# A nanobody against a winged helix-turn-helix regulator

Our starting design was a nanobody that sat across a mostly helical surface of its target, a winged helix-turn-helix transcriptional regulator from Chloroflexota.

The target: MEQDLRILEQIERDPDVTQADLAGRLGVAVGSVNWYLKRLINKGYIKVRQMQRRRLRYLITPQGIAEKARLTASFMEVSMRLYRETREAAKQYLTEIRQAGYGEVHVEGDNDLTEVCYLTCLEQDIQVVDIPQSLTPTLRIEGMELHLVWPEEPNKGRATLTCLEATGR

The starting nanobody: QVQLVESGGGLVQPGGSLRLSCAASGFTIFYKLMTWVRQAPGKGPEWIAVIYLDEPLYRTDSTKGRFTISRDNAKNTLYLQMTSLKPEDTALYYCAKERLNLGNKKYRGPGTQVTVSS

Backbone model:
């Protein structure tokens, strides 16, 4: 689990971190952090020590270090596979965009896959515009999925299908 | 919050080497696409190199074989190792968290000047 990895990293780096600090760093509720910490303690990955004045210190165990290494390797494998898949999909969509006669693209999204799309555009020398116009195709990231959204065409009575079919000529 | 501070620039002779550093705070660079960008006087920004999860994902052709992007996760620090420097490498070099946010100063550093001149 990604949260387990991030907690183990934070504990290794800052054994005196509070649960409130962890919650802020992870973007979750404090109650969720408490649940994650209890689980990691029960699995033997973290030990807790009471210090003076009700302060807690968290100690990563040898089993916790090994688990952190395993989680890191798994995260990298999954993340790089997702990067490569997103990049390949973006390349295919950019080919379709060029074949349809467009010279620029808008990229829409707010996660790490959005950055992969932008990087793919940079690699292929396609101009990315920050403000889409009515005739600008969009690469849209929704969760883990990449979508190509064609602009509405003010065409001469031809359907949108006609525009897409013309790319095959 | 998010802060990026570059260092390691300076005056160097052609053929010389420099290592630039970018110290990050407020986020963990391991999980983000991190970028080195340079801007010469009177020119637009040039994306030099991108790294993600310790994998260099992009290098611009103009610095191919001469510049290497890397990072140190324990120090939360991004590096650019520059070798065989040329006068045309003279620019302000800065790092950025995520490529799309160059216009927002929160997601890039102020930069470090590199000047290559005899």
């Amino acid at each position: 689990m990604e949260q387990d990895l991030r907690i183990l990293e934070q504990i290794e780096r800052d054994p005196d971190v509070t649960q409130a600090d962890l919650a802020g760093r992870l973007g979750v509720a404090v109650g969720s952090v408490n649940w994650y910490l209890k689980r990691l303690i029960n699995k033997g990955y973290i030990k807790v020590r009471q210090m003076q004045r009700r302060r807690l210190r968290y100690l990563i165990t040898p089993q916790g270090i090994a688990e952190k290494a395993r989680l890191t390797a798994s995260f990298m494998e999954v993340s790089m596979r997702l990067y490569r898949e997103t990049r390949e999909a973006a390349k295919q969509y950019l080919t379709e965009i060029r074949q349809a006669g467009y010279g620029e693209v808008h990229v829409e999204g707010d996660n790490d896959l959005t950055e992969v799309c932008y990087l793919t555009c940079l690699e292929q020398d396609i101009q990315v515009v920050d403000i889409p116009q009515s005739l600008t195709p969009t690469l849209r990231i929704e969760g883990m999925e990449l979508h190509l959204v064609w602009p509405e065409e003010p065409n001469k009575g031809r359907a949108t299908l006609t525009c897409l079919e013309a790319t095959g000529r | 919050q998010v802060q990026l501070v570059e260092s390691g620039g300076g005056l160097v002779q052609p053929g010389g080497s420099l290592r630039l550093s970018c110290a990050a705070s407020g986020f963990t660079i391991f999980y983000k696409l991190m970028t080195w960008v340079r801007q010469a006087p009177g020119k637009g920004p040039e994306w030099i190199a991108v790294i993600y999860l310790d994998e260099p994902l992009y290098r611009t052709d103009s610095t191919k074989g001469r510049f290497t992007i890397s990072r140190d996760n324990a120090k939360n620090t991004l590096y650019l190792q520059m070798t065989s420097l040329k006068p045309e490498d003279t620019a302000l070099y800065y790092c950025a968290k995520e490529r799309l946010n160059l216009g927002n100063k929160k997601y890039r550093g102020p930069g470090t000047q590199v000047t290559v001149s005899s």

Nobody measured binding here; every structure and outcome came from a prediction model. Numbering runs sequentially along each chain, without an antibody scheme.

The binder's CDR1 lay against target Phe75, hydrogen-bonded to Glu9 and formed a salt bridge with Asp112. CDR2 covered a hydrophobic patch around target Met80 and Leu119, while the CDR3 backbone hydrogen-bonded to target Glu115. A script chose the mutations, and each design was compared with the best so far, which I'll call the reference.

## CDR1 and the surface around target Glu115

Here's what p.Leu33Asn did to this binder: it sharply lowered predicted affinity. Leu33 had rested against target Glu115, and with asparagine the binder could not be placed reliably. The position probably needed leucine's nonpolar surface.

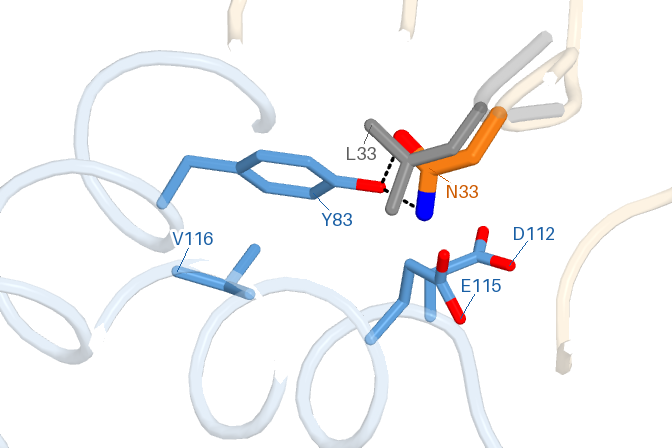
Here is p.Leu33Asn, with the old side chain gray, the new one orange, and target Tyr83, Asp112, Glu115 and Val116 blue. The close-ups each come from a single predicted structure, whose polar contacts are dashed; a bond that most other predictions lack is treated as absent in the text.

For the design combining p.Tyr31Leu, p.Leu57Asp and p.Leu100Val, computed affinity was far below the reference's. Tyr31 had hydrogen-bonded to target Glu9, Leu57 had touched target Tyr83 and Leu119, and Leu100 had met target Glu115 and Tyr118. No trustworthy complex emerged, and we can't assign the blame.

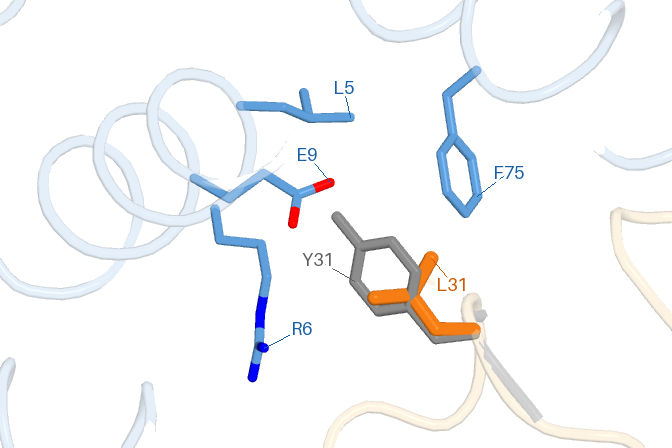
This is p.Tyr31Leu, laid onto the earlier pose beside target Leu5, Arg6, Glu9 and Phe75.

The p.Glu98Gly form was predicted to grip the target more tightly, and it became the reference. In CDR3, Glu98 had held its negative charge close to target Asp112 and Glu115, whereas glycine only grazed Glu115. Relief from repulsion was the likely benefit.

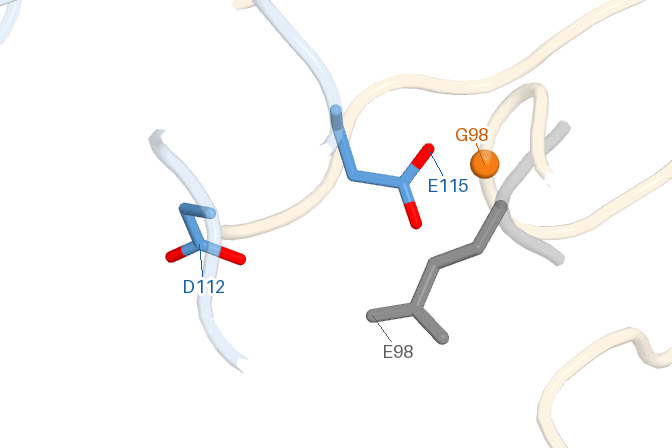
We see p.Glu98Gly with target Asp112 and Glu115.

## The patch around target Met80 and Leu119

The binder was next modified through p.Glu55Asp, and its modelled affinity fell steeply. Both acids merely brushed target Met80 from CDR2, so the contacts didn't explain the drop.

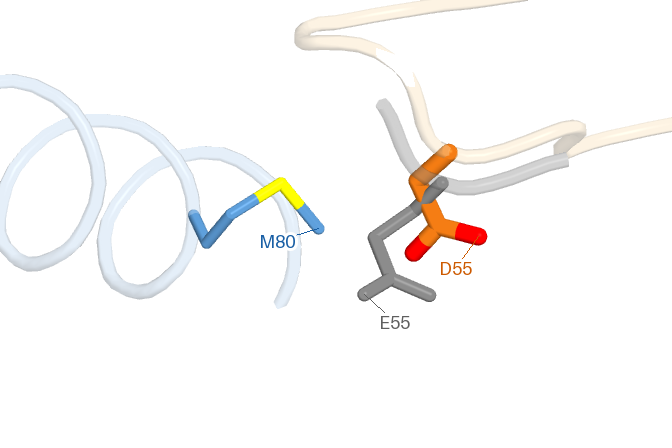
This view shows p.Glu55Asp beside target Met80.

When p.Arg99Leu was introduced, the predicted verdict for binding was improvement, and the mutation was carried forward. The backbone hydrogen bond to target Glu115 survived. Arginine had leaned on target Leu122, but leucine settled against Tyr118 and Leu119, and the binder's framework Trp47 also reached target Tyr118. A nonpolar side chain presumably suited those hydrophobic neighbours better.

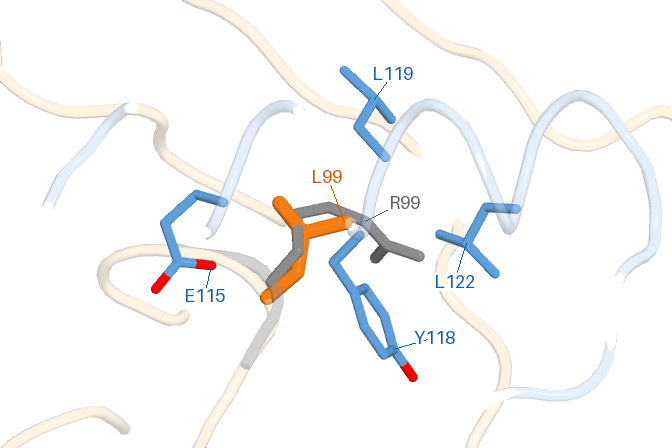
Here p.Arg99Leu appears among target Glu115, Tyr118, Leu119 and Leu122.

With that reference as the baseline, p.Tyr58Ala greatly lowered expected affinity. The CDR2 tyrosine had spanned target Leu119, Leu122 and Glu123, and alanine lost Leu122. Binder Trp47 and Tyr52 also left target Tyr118 and Met80, respectively, suggesting that the ring helped seat the wider interface.

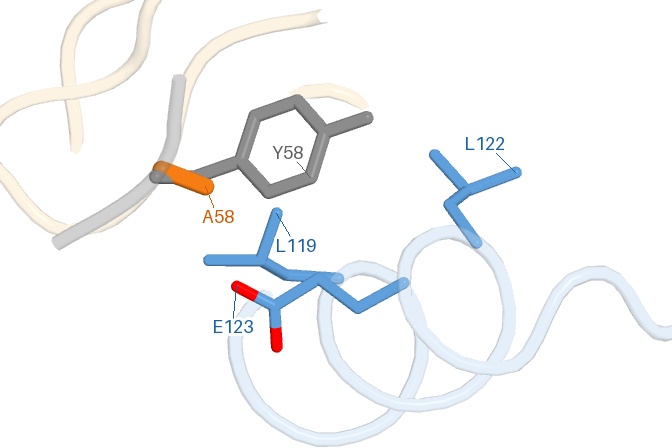
This is p.Tyr58Ala facing target Leu119, Leu122 and Glu123.

Here's what p.Tyr31Trp, p.Val50Trp and p.Gly98Ala did together: they cut predicted affinity severely. Trp31 lost the hydrogen bond to target Glu9, Trp50 extended to target Glu123, and Ala98 pressed against target Glu115. Despite new contacts elsewhere, binder Phe30 left target Thr72 and binder Leu53 left target Phe75. The combined bulk may have disturbed the fit.

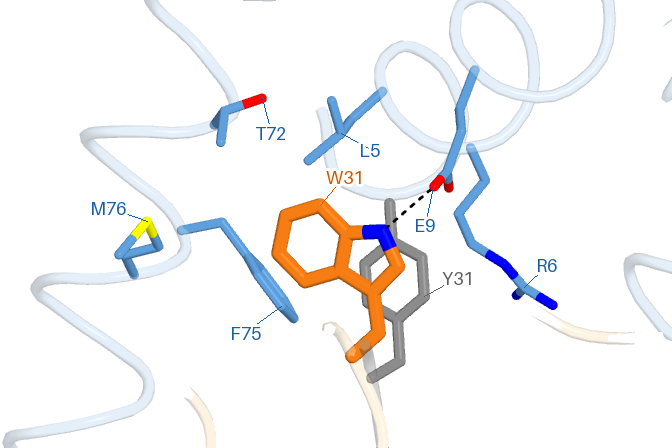
We see p.Tyr31Trp near target Leu5, Glu9, Thr72 and Phe75.

The p.Leu57Lys design's computed affinity seemed about the same as the reference's, so leucine stayed. Lysine kept target Leu119, lost Tyr83 and approached the like-charged Arg87, while neighbouring contacts shuffled. Its long hydrocarbon stem perhaps stood in for leucine.

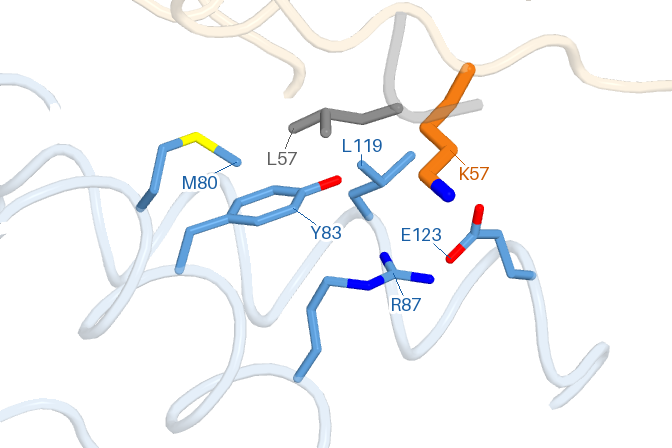
This view places p.Leu57Lys among target Tyr83, Arg87 and Leu119.

The p.Leu53Asn form was predicted to grip far less tightly. In CDR2, Leu53 had nestled among target Phe75, Met76, Ser79 and Met80; with asparagine, no dependable arrangement was found. Burying a polar amide in that largely greasy site was probably costly.

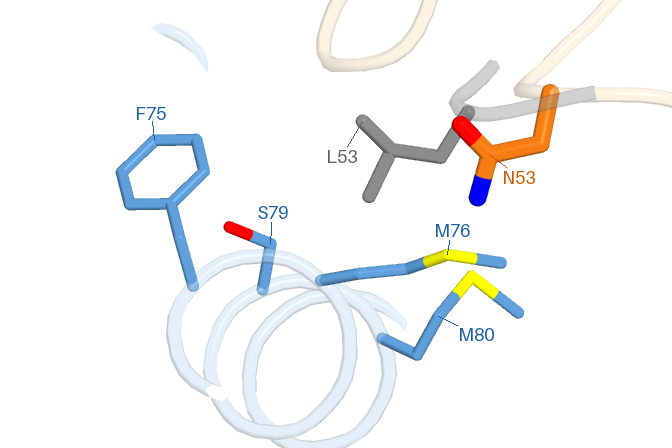
Here is p.Leu53Asn with target Phe75, Met76, Ser79 and Met80.

## CDR2 and CDR3, from target Met80 to Gly109

The binder was then modified through p.Leu53Pro, p.Leu57Ile and p.Leu100Arg, and its modelled affinity fell. Arg100 hydrogen-bonded to the backbone of target Val107 and Gly109, but Pro53 lost target Phe75, Ile57 lost target Tyr83, and nearby aromatic contacts slipped. The lost packing may have outweighed the new bonds.

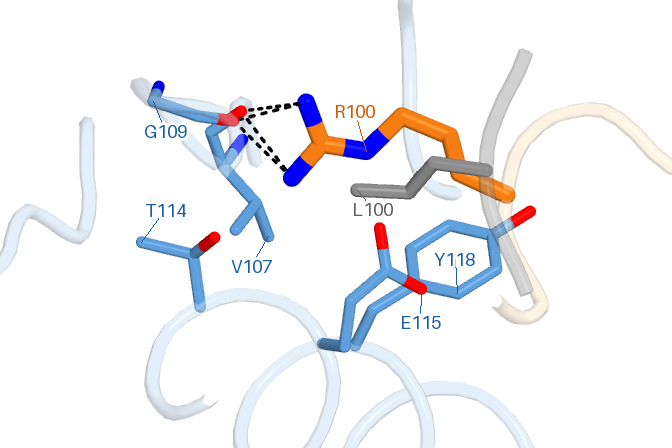
This is p.Leu100Arg near target Val107, Gly109, Glu115 and Tyr118.

When p.Glu55Ile, p.Leu100Arg and p.Lys105Leu were introduced, the predicted verdict was improvement, and all three entered the reference. Ile55 lay against target Met80, where glutamate had made no lasting contact. Arg100 kept leucine's contacts and added a salt bridge to target Glu115, a hydrogen bond to the Gly109 backbone and packing against Thr114. Neither residue at binder position 105 engaged the target steadily. A nonpolar group beside methionine and a positive charge beside an acid both made chemical sense, but no mutation was tested alone.

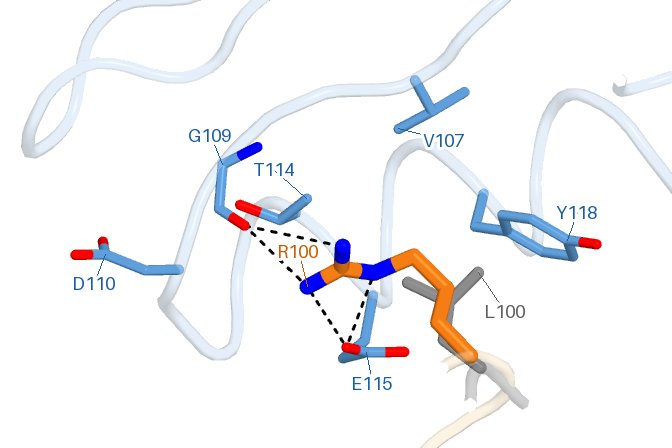
We see p.Leu100Arg with target Gly109, Thr114, Glu115 and Tyr118.

Against this new baseline, p.Leu57Asp lowered expected affinity. Aspartate gained a salt bridge to target Arg87, but lost Tyr83 and sat near the negative Glu123. Since lysine had also lost Tyr83 and been tolerated, the likelier trouble was that repulsion or aspartate's smaller nonpolar surface.

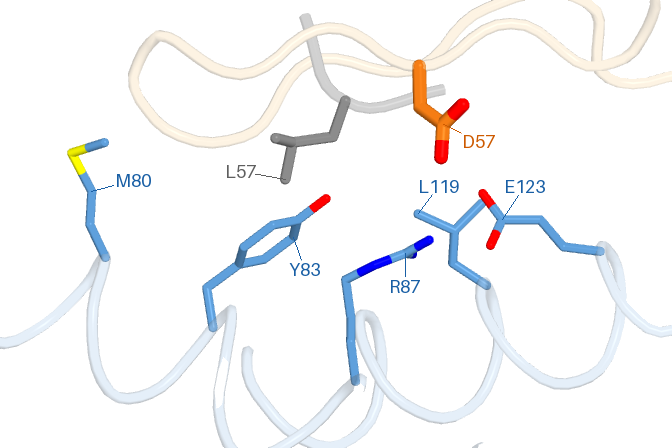
Here p.Leu57Asp appears among target Tyr83, Arg87, Leu119 and Glu123.

Here's what the reversal p.Leu99Arg did: it sharply lowered predicted affinity. Arginine kept the backbone hydrogen bond and touched target Tyr118, but no longer packed against Glu115 or Leu119. Binder Trp47 lost target Tyr118 too, reinforcing the case for a nonpolar residue at position 99.

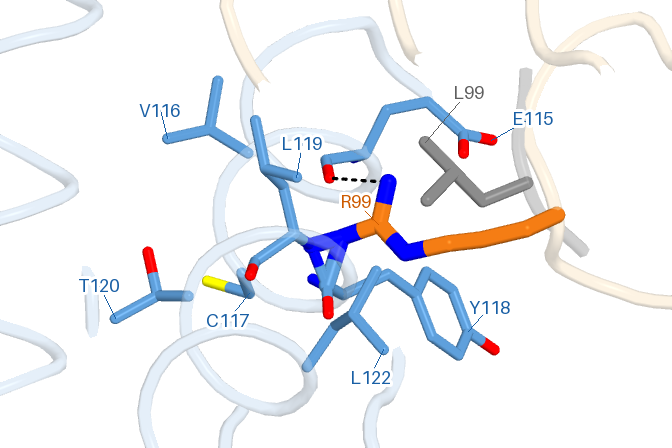
This view shows p.Leu99Arg with target Glu115, Tyr118, Leu119 and Leu122.

## The target's first helix and the central patch

For the design with p.Thr28Asp, p.Tyr31His and p.Tyr52His, computed affinity was much lower than the reference's. Thr28 had skimmed target Arg13; aspartate formed a salt bridge there but approached the negative Glu9. His31 retained the hydrogen bond to target Glu9, while His52 exchanged target Ser79 and Met80 for Tyr83. Binder Arg100 also lost its backbone bond to target Glu115. Several of these shifts could have contributed.

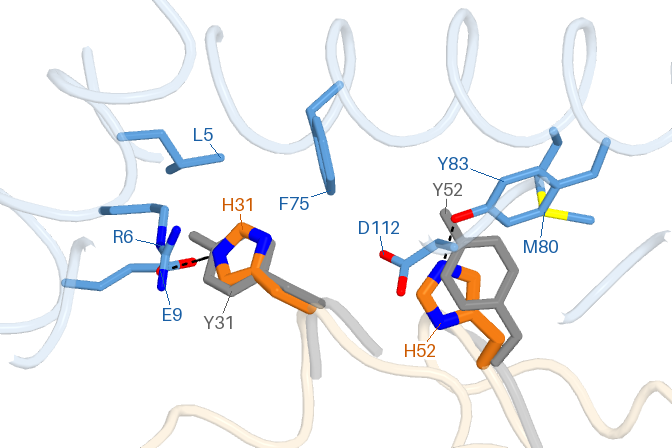
Here are p.Tyr31His and p.Tyr52His with target Glu9, Phe75, Met80 and Tyr83.

The form carrying p.Thr28Glu, p.Leu57Ile and p.Leu99Val was predicted to grip about as tightly, and the reference stood. Ile57 and Val99 preserved the leucines' contacts, as similar branched side chains often do. Glu28 formed a salt bridge with target Arg6 and a hydrogen bond with Gln10, possibly offset by nearby Glu9 and by packing lost at binder Trp47 and Tyr58.

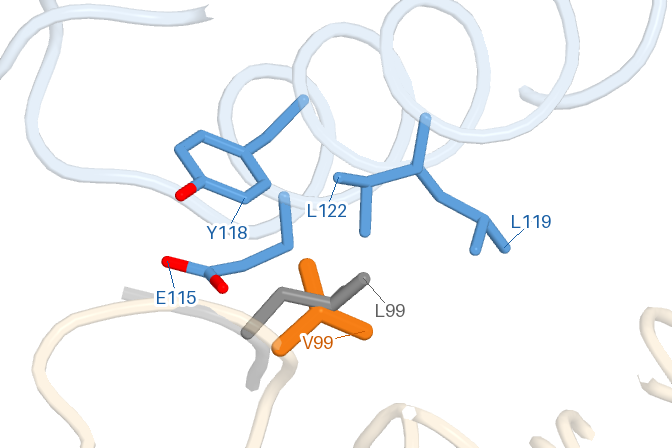
This is p.Leu99Val beside target Glu115, Tyr118, Leu119 and Leu122.

## The whole interface

The best design carried p.Glu55Ile, p.Glu98Gly, p.Arg99Leu, p.Leu100Arg and p.Lys105Leu, and its predicted binding was far better than the start's.

Its sequence: QVQLVESGGGLVQPGGSLRLSCAASGFTIFYKLMTWVRQAPGKGPEWIAVIYLDIPLYRTDSTKGRFTISRDNAKNTLYLQMTSLKPEDTALYYCAKGLRNLGNLKYRGPGTQVTVSS

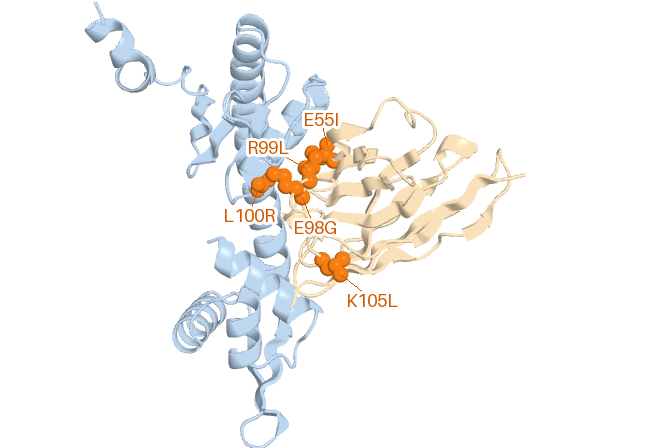
In the whole final complex, the target is pale blue, the binder pale orange, and the mutated side chains are orange spheres.

So what did this target want? The predictions favored hydrophobic cover over its Phe75, Met80, Tyr118 and Leu119. On the binder, that meant leucine at 53, tyrosine at 58 and a branched nonpolar residue at 99, with leucine retained nearby at 33. Position 57 was more forgiving, provided it offered some hydrocarbon surface.

Beside target Asp112 and Glu115, they favored glycine over glutamate at binder position 98, with the CDR3 backbone hydrogen bonds intact. Binder Arg100 and Ile55 looked useful, though only as part of a combination, and Tyr31 was never changed alone.

They disfavored asparagine at binder positions 33 and 53, aspartate at 55 and 57, alanine at 58 and arginine at 99. A new salt bridge did not ensure better predicted binding when the surrounding packing suffered.